# Mutating a minibinder against a PucR family regulator

The target is a PucR family transcriptional regulator from Nocardioides faecalis, possibly a single domain of it. All structures and binding effects described here are computed, and none is measured.

Target sequence: MPPTFARIRRDLGRLLAGDGSLATAAVPGEAGQLREVLVVPLTVRSHTADDAEIRLLIEATVSHAHGGRIDRAELERIALGVVVPAAAAWVRRHPLSELQTAIDANPTLPAVEETARDQVAALGGDLVALTLVAGEHLLLSPSAEVIDGAR

Starting binder sequence: SELEKEFKELFELGKKALPKIADKIDEAIKNGEKDIKEIEQMLNKAYILFKELVKEYKKNGGDGEMDKEIKKLRNEFKKRMWKLWRYEEDLDSQ

A model of the two together, with the target as the first chain:
């Protein structure tokens, strides 16, 4: 069984049991040692420069700069306070077509990651990864295709 | 194959999770609940897990036999995300 399937089974099981706790994971650090991270789903609601209303689902992977036991509430607060506003600002600076092109080219949103990384670090965190999972745009009907990173 | 069997088992779990979350969304909207962060997070996480499952299946050589069912479930997730989004807009306008 792929290791990803084992994790997915565990996390789906928790959801079915009513446990909405955020997932933790282990990722390689700079020296190759494993470090614990928190995976935070974030909703970003914003308008593009050409006034299209969009909603992004972003997955931010965060940790503490100094290591140690994960404080879920603190990391979630850092992600909400830094990554969401950075993504919202990025959306506001671009027309919809440019956002779509950028998302199609690189769903890790490097412009948002660069901006947020320093601010997360200033709060004692470490922004390990950022990925766009899905985008929705209200100017389209509910039955229309939604922006997503795998389009 | 074991990959196909494991994928189908996990896919069925995802199909079970969505109606439960949808019921919570419907109840929250019916009751006019203003704090929906936990419900939104459950929906988001379920959708992320679903997308990861499909990606990993395709990466490991899964065929296209399930593509129609995958698209159907994706559309059901998107319907619930739209429904919750519209409710959030209503809350923000109050």

The 94-residue minibinder meets the target with three helices. The first lies against the target's Phe5, Leu12 and Leu16. The second bridges the target's helical and strand surfaces, with binder Leu49 on target Ile8 and Leu12, and binder Ile48 on target Pro41, Leu57 and Val133. The third reaches the target's Arg45, Arg55 and Pro142. Each trial mutates the current lead, initially this design.

## R86W

How does R86W compare with the current lead in predicted affinity?

It falls short and is dropped. In the binder's third helix, Arg86 only grazes target Pro142, and tryptophan finds no lasting contact. The large ring apparently has nothing to settle against.

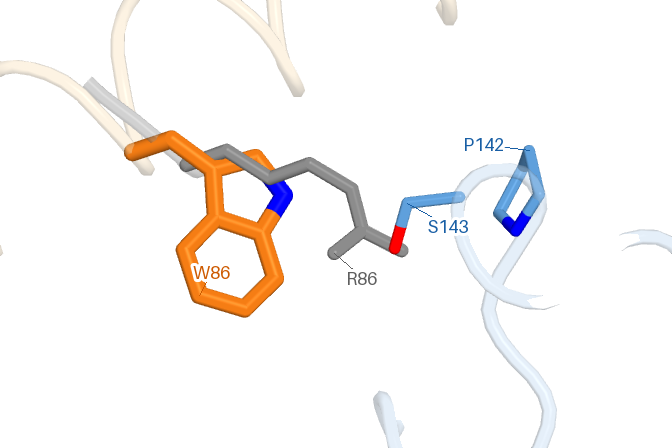
R86W near target Pro142 and Ser143, with the old side chain gray, the new one orange and target residues blue. Here and below, any dashes link polar atoms that lie close in one sampled model; some don't hold up in repeat predictions, and the text doesn't count them.

## K45Q

In which direction does K45Q push predicted binding?

Upward, making this the current lead. In the binder's second helix, Lys45 rests on target Leu15 and hydrogen-bonds to the Ser21 backbone. Glutamine keeps both, adding contact with target Leu22 and a bond to the Gly20 backbone. A neutral amide may suit this partly nonpolar spot better than a charge.

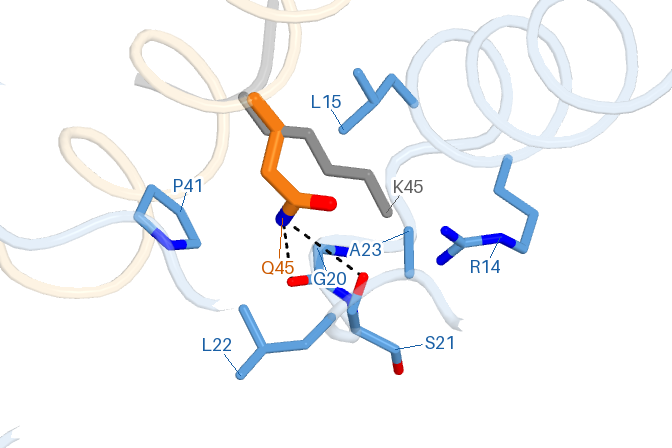
K45Q with target Leu15, Gly20, Ser21 and Leu22.

## L49E, R86M, E88L and D92E

Do L49E, R86M, E88L and D92E give a better, worse or equivalent binder?

A far worse one, by prediction, with no reliable bound arrangement, so the set is discarded. Binder Leu49 normally sits against target Ile8, Asp11 and Leu12, where a negative charge would plausibly be costly. But the third helix changes too, including binder Asp92, which pairs with target Arg45, so no single mutation can be blamed.

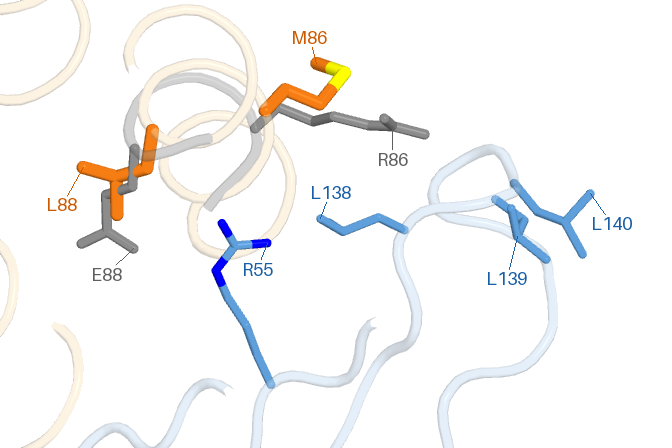
E88L and R86M, overlaid on the earlier design's pose, with target Arg55, Leu138 and Leu140.

## M42R

Is M42R predicted to be good or bad for binding?

Bad, and methionine stays. Binder Met42, in the second helix, lies against target Leu15, Gly18 and Gly20. Arginine hydrogen-bonds to the Gly18 backbone but leaves the other two. A charged group is probably a poor substitute on this nonpolar patch.

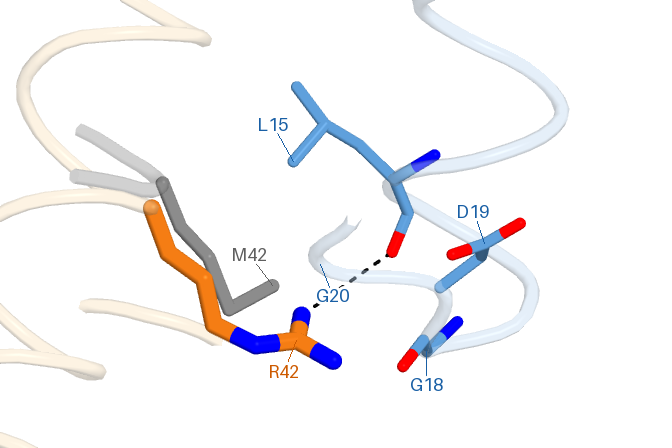
M42R with target Leu15, Gly18 and Gly20.

## Q41F

How does the modelled affinity of Q41F compare with the current lead's?

It outperforms the current lead and replaces it. Binder Gln41 touches target Leu22 and hydrogen-bonds to Glu76. Phenylalanine gives up that bond but spreads across target Leu22, Val40 and Pro41, while binder Asn44 gains a bond to the Pro41 backbone. Covering this hydrophobic surface seems to outweigh the lost polar contact.

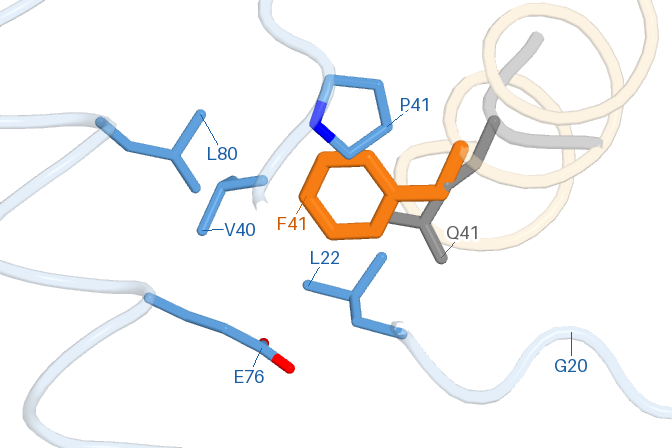
Q41F with target Leu22, Val40, Pro41 and Glu76.

## E52H

Which way does E52H move computed binding?

Downward, so it is left behind. Binder Glu52, in the second helix, forms a salt bridge with target Arg7 but lies near the like-charged Glu59. Histidine hydrogen-bonds to target Glu59 and loses the bridge, which appears to be worth more than relieving the repulsion.

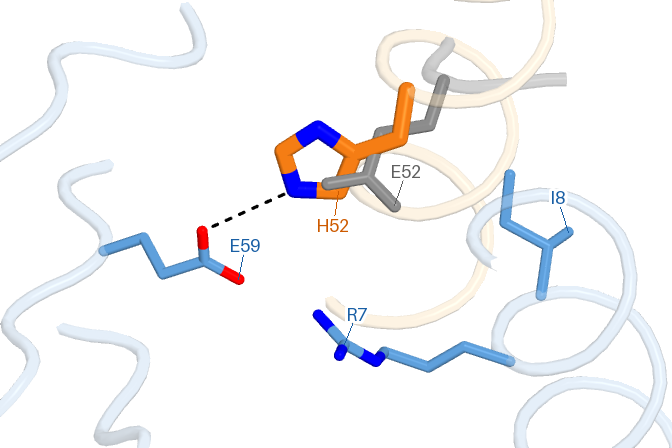
E52H with target Arg7, Ile8 and Glu59.

## E56D

Is the E56D variant a better, worse or equivalent binder?

Equivalent in the prediction, so the current lead stands. Late in the binder's second helix, Glu56 leans on target Thr4 and Phe5. The shorter aspartate lets go of Phe5 and hydrogen-bonds to Thr4, apparently an even trade.

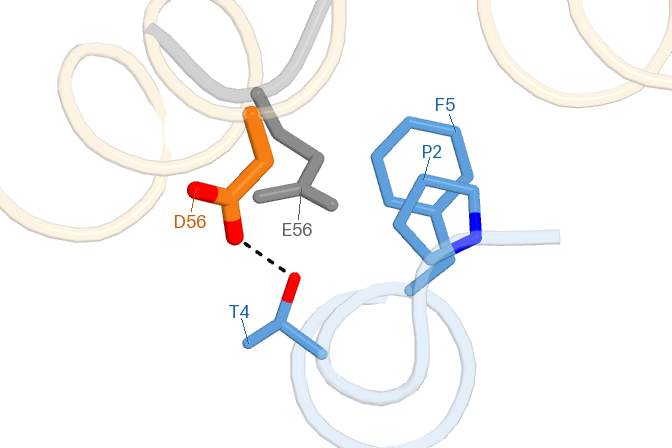
E56D with target Pro2, Thr4 and Phe5.

## A17V, E56D, D63S and E89Y

Are A17V, E56D, D63S and E89Y together good or bad for predicted binding?

Good, and all four enter the current lead. In the binder's first helix, Ala17 touches only target Leu16, whereas valine also reaches Leu12 and Leu15. Binder Tyr89 rests on target Arg45, replacing a glutamate uncomfortably close to target Glu53. Binder Asp56 again bonds to target Thr4, and loop position 63 stays off the interface. Fuller packing and less repulsion may both help, but neither is tested alone.

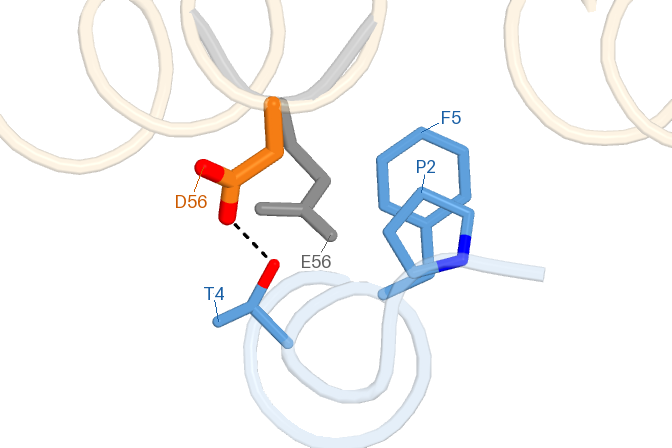
E56D, one mutation of this set, with target Pro2, Thr4 and Phe5.

## M42R on the updated binder

How does M42R now compare with the current lead in expected affinity?

It falls far short and is dropped. Arginine again bonds to the target's Gly18 backbone, this time keeping methionine's contacts with Leu15 and Gly20. Elsewhere, binder Lys37 loses its salt bridge to target Glu76, and binder Gln45 leaves target Leu22. The added charge may be unwelcome here even when the local packing survives.

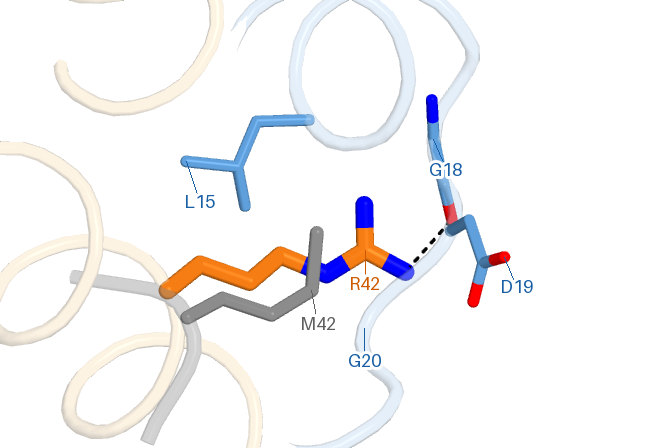
M42R with target Leu15, Gly18, Asp19 and Gly20.

## E40N, F41S, E52Q and N60W

Where do E40N, F41S, E52Q and N60W take predicted binding?

Downward, and none is kept. Along the binder's second helix, Asn40 loses the hydrogen bond to target Thr43, Ser41 barely reaches the patch phenylalanine covered, and Gln52 trades the bridge to target Arg7 for contact with Ile8. Binder Trp60 extends from target Pro2 to Met1 and Pro3, evidently too little to offset the combined losses.

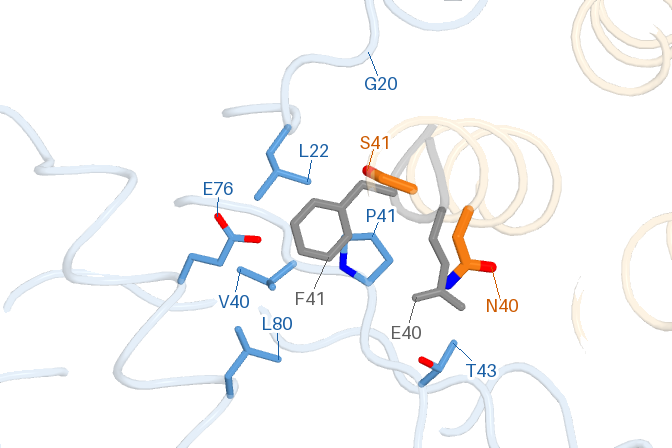
F41S and E40N with target Leu22, Val40, Pro41 and Thr43.

## N44A

Does N44A model as a better, worse or equivalent binder?

A worse one, so asparagine remains. Binder Asn44 sits over the target's strands, touching Pro41 and Leu57 and hydrogen-bonding to Thr43 and the Pro41 backbone. Alanine retains only the Pro41 packing. The lost bonds, the lost reach to Leu57, or both could be responsible.

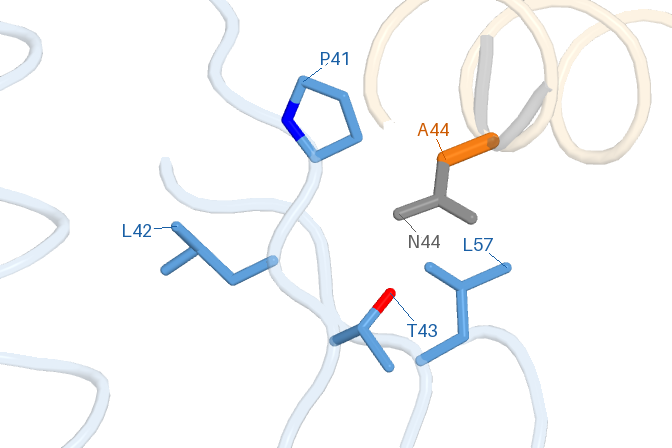
N44A with target Pro41, Thr43 and Leu57.

## N60L

Is N60L expected to help or hurt binding?

Neither, and it is not adopted. At the end of the binder's second helix, asparagine and leucine both rest on target Pro2. Extra hydrophobicity seems to add little at this edge.

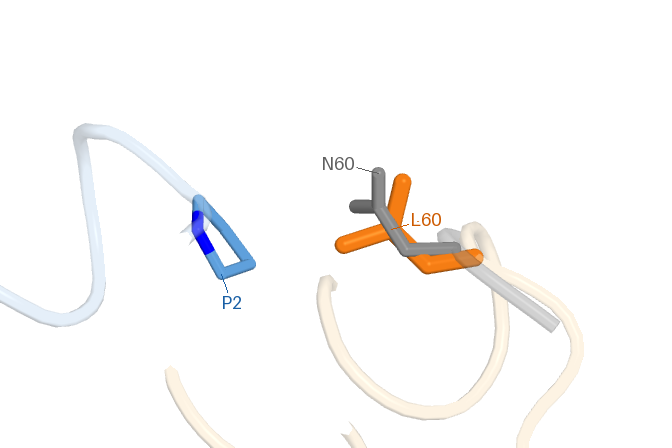
N60L with target Pro2.

## N44S, Q45L, D56E and M81L

How does the variant with N44S, Q45L, D56E and M81L compare in predicted affinity?

It closely matches the current lead, which stays. Binder Ser44 loses asparagine's hydrogen bonds but, unlike alanine, still touches target Leu57. Binder Leu45 keeps target Leu15 while giving up Leu22 and glutamine's bond, now to Arg14. Binder Glu56 swaps the bond to target Thr4 for contact with Phe5, and position 81 remains marginal. A new salt bridge from binder Glu40 to target Arg45 may help compensate.

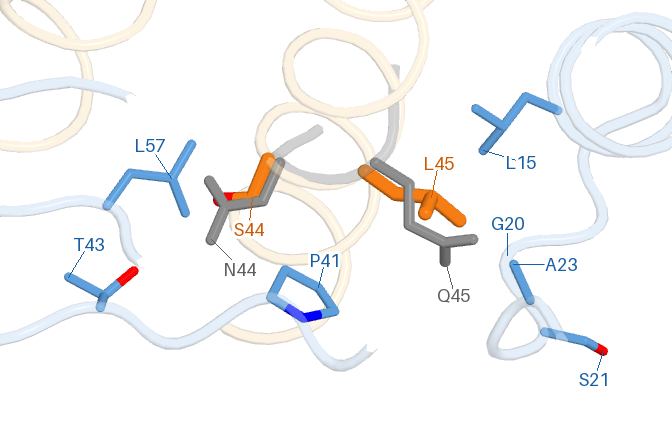
Q45L and N44S with target Leu15, Pro41, Thr43 and Leu57.

## Q45L, W82G, Y89F and D92E

In which direction do Q45L, W82G, Y89F and D92E push modelled binding?

Downward, so the set is dropped. Binder Leu45 again holds only target Leu15. In the third helix, Gly82 loses tryptophan's contacts with target Leu138 and Pro142, Phe89 shifts from target Arg45 to Glu53 and Leu138, and Glu92 preserves the bridge to Arg45. W82G is a plausible but unproven cause, since glycine removes a large ring and tends to destabilize helices.

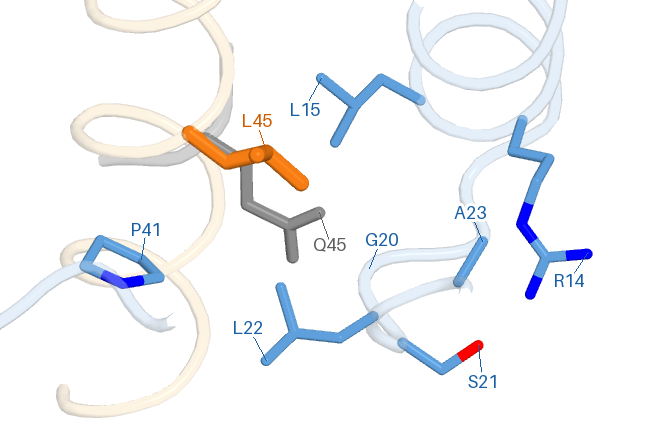
Q45L with target Arg14, Leu15 and Leu22.

## Q45N, E65D, W82G and D92E

Do Q45N, E65D, W82G and D92E yield a better, worse or equivalent binder?

A far worse one is predicted, and it is discarded. Binder Asn45, shorter than glutamine, only brushes target Leu15 and misses Arg14 and Leu22. Binder Gly82 again vacates its patch, Glu92 keeps its bridge, and loop position 65 stays clear of the target. Poorer reach at 45 may compound the loss of tryptophan, though the effects cannot be separated.

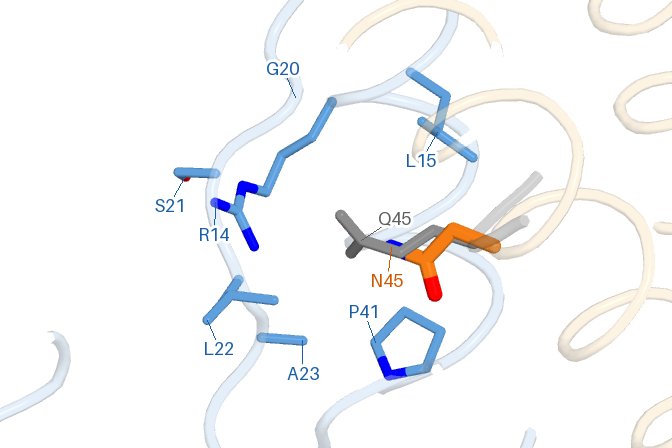
Q45N with target Arg14, Leu15 and Leu22.

## G14S

Is G14S good or bad for computed binding?

Neither, so glycine stays. In the binder's first helix, both residues merely skim target Leu12, leaving the interface essentially unchanged.

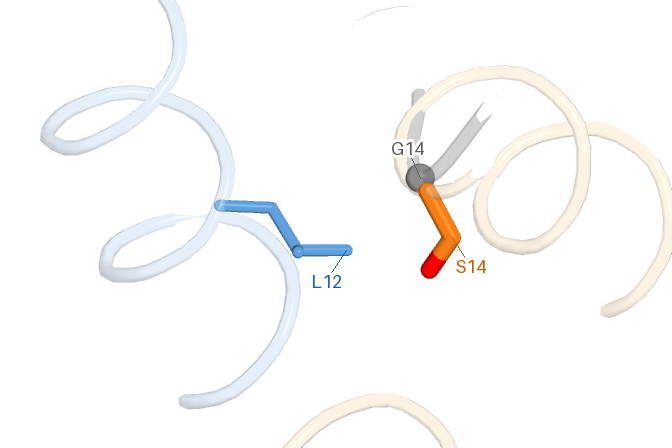
G14S with target Leu12.

## The final design and the target's preferences

The best design carries A17V, Q41F, K45Q, E56D, D63S and E89Y. It is predicted to bind far better than the start, with a confidently modelled interface.

Final binder sequence: SELEKEFKELFELGKKVLPKIADKIDEAIKNGEKDIKEIEFMLNQAYILFKELVKDYKKNGGSGEMDKEIKKLRNEFKKRMWKLWRYEYDLDSQ

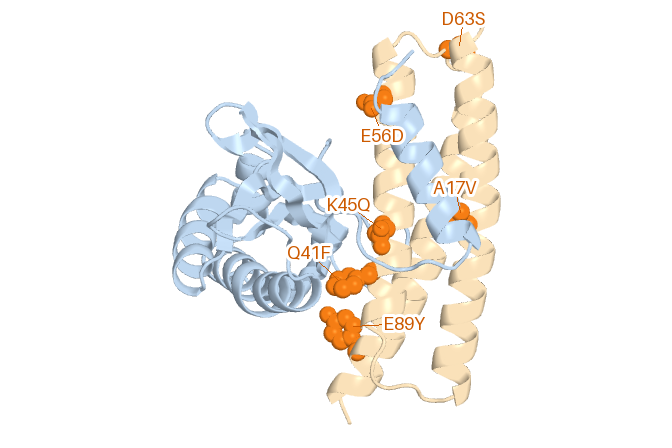
The final complex, with the target pale blue, the binder pale orange and side chains that differ from the start as orange spheres.

The predictions favor an interface centered on the binder's second helix. The clearest gains come from an aromatic ring at binder position 41, covering target Leu22, Val40 and Pro41, and glutamine in place of lysine at 45. Single mutations also support methionine over arginine at binder position 42, asparagine over alanine at 44, and glutamate at 52 to pair with target Arg7. Binder positions 14, 56 and 60 tolerate the modest swaps tried singly.

Evidence is weaker for the binder's hydrophobic Val17 and Leu49 and aromatic Trp82 and Tyr89, which change only in groups, and Ile48 is well packed but untested. Overall, the predictions favor keeping the target's nonpolar patches covered, and avoiding added charge beside them, side chains too short to reach them, and bulk where there is nothing to touch.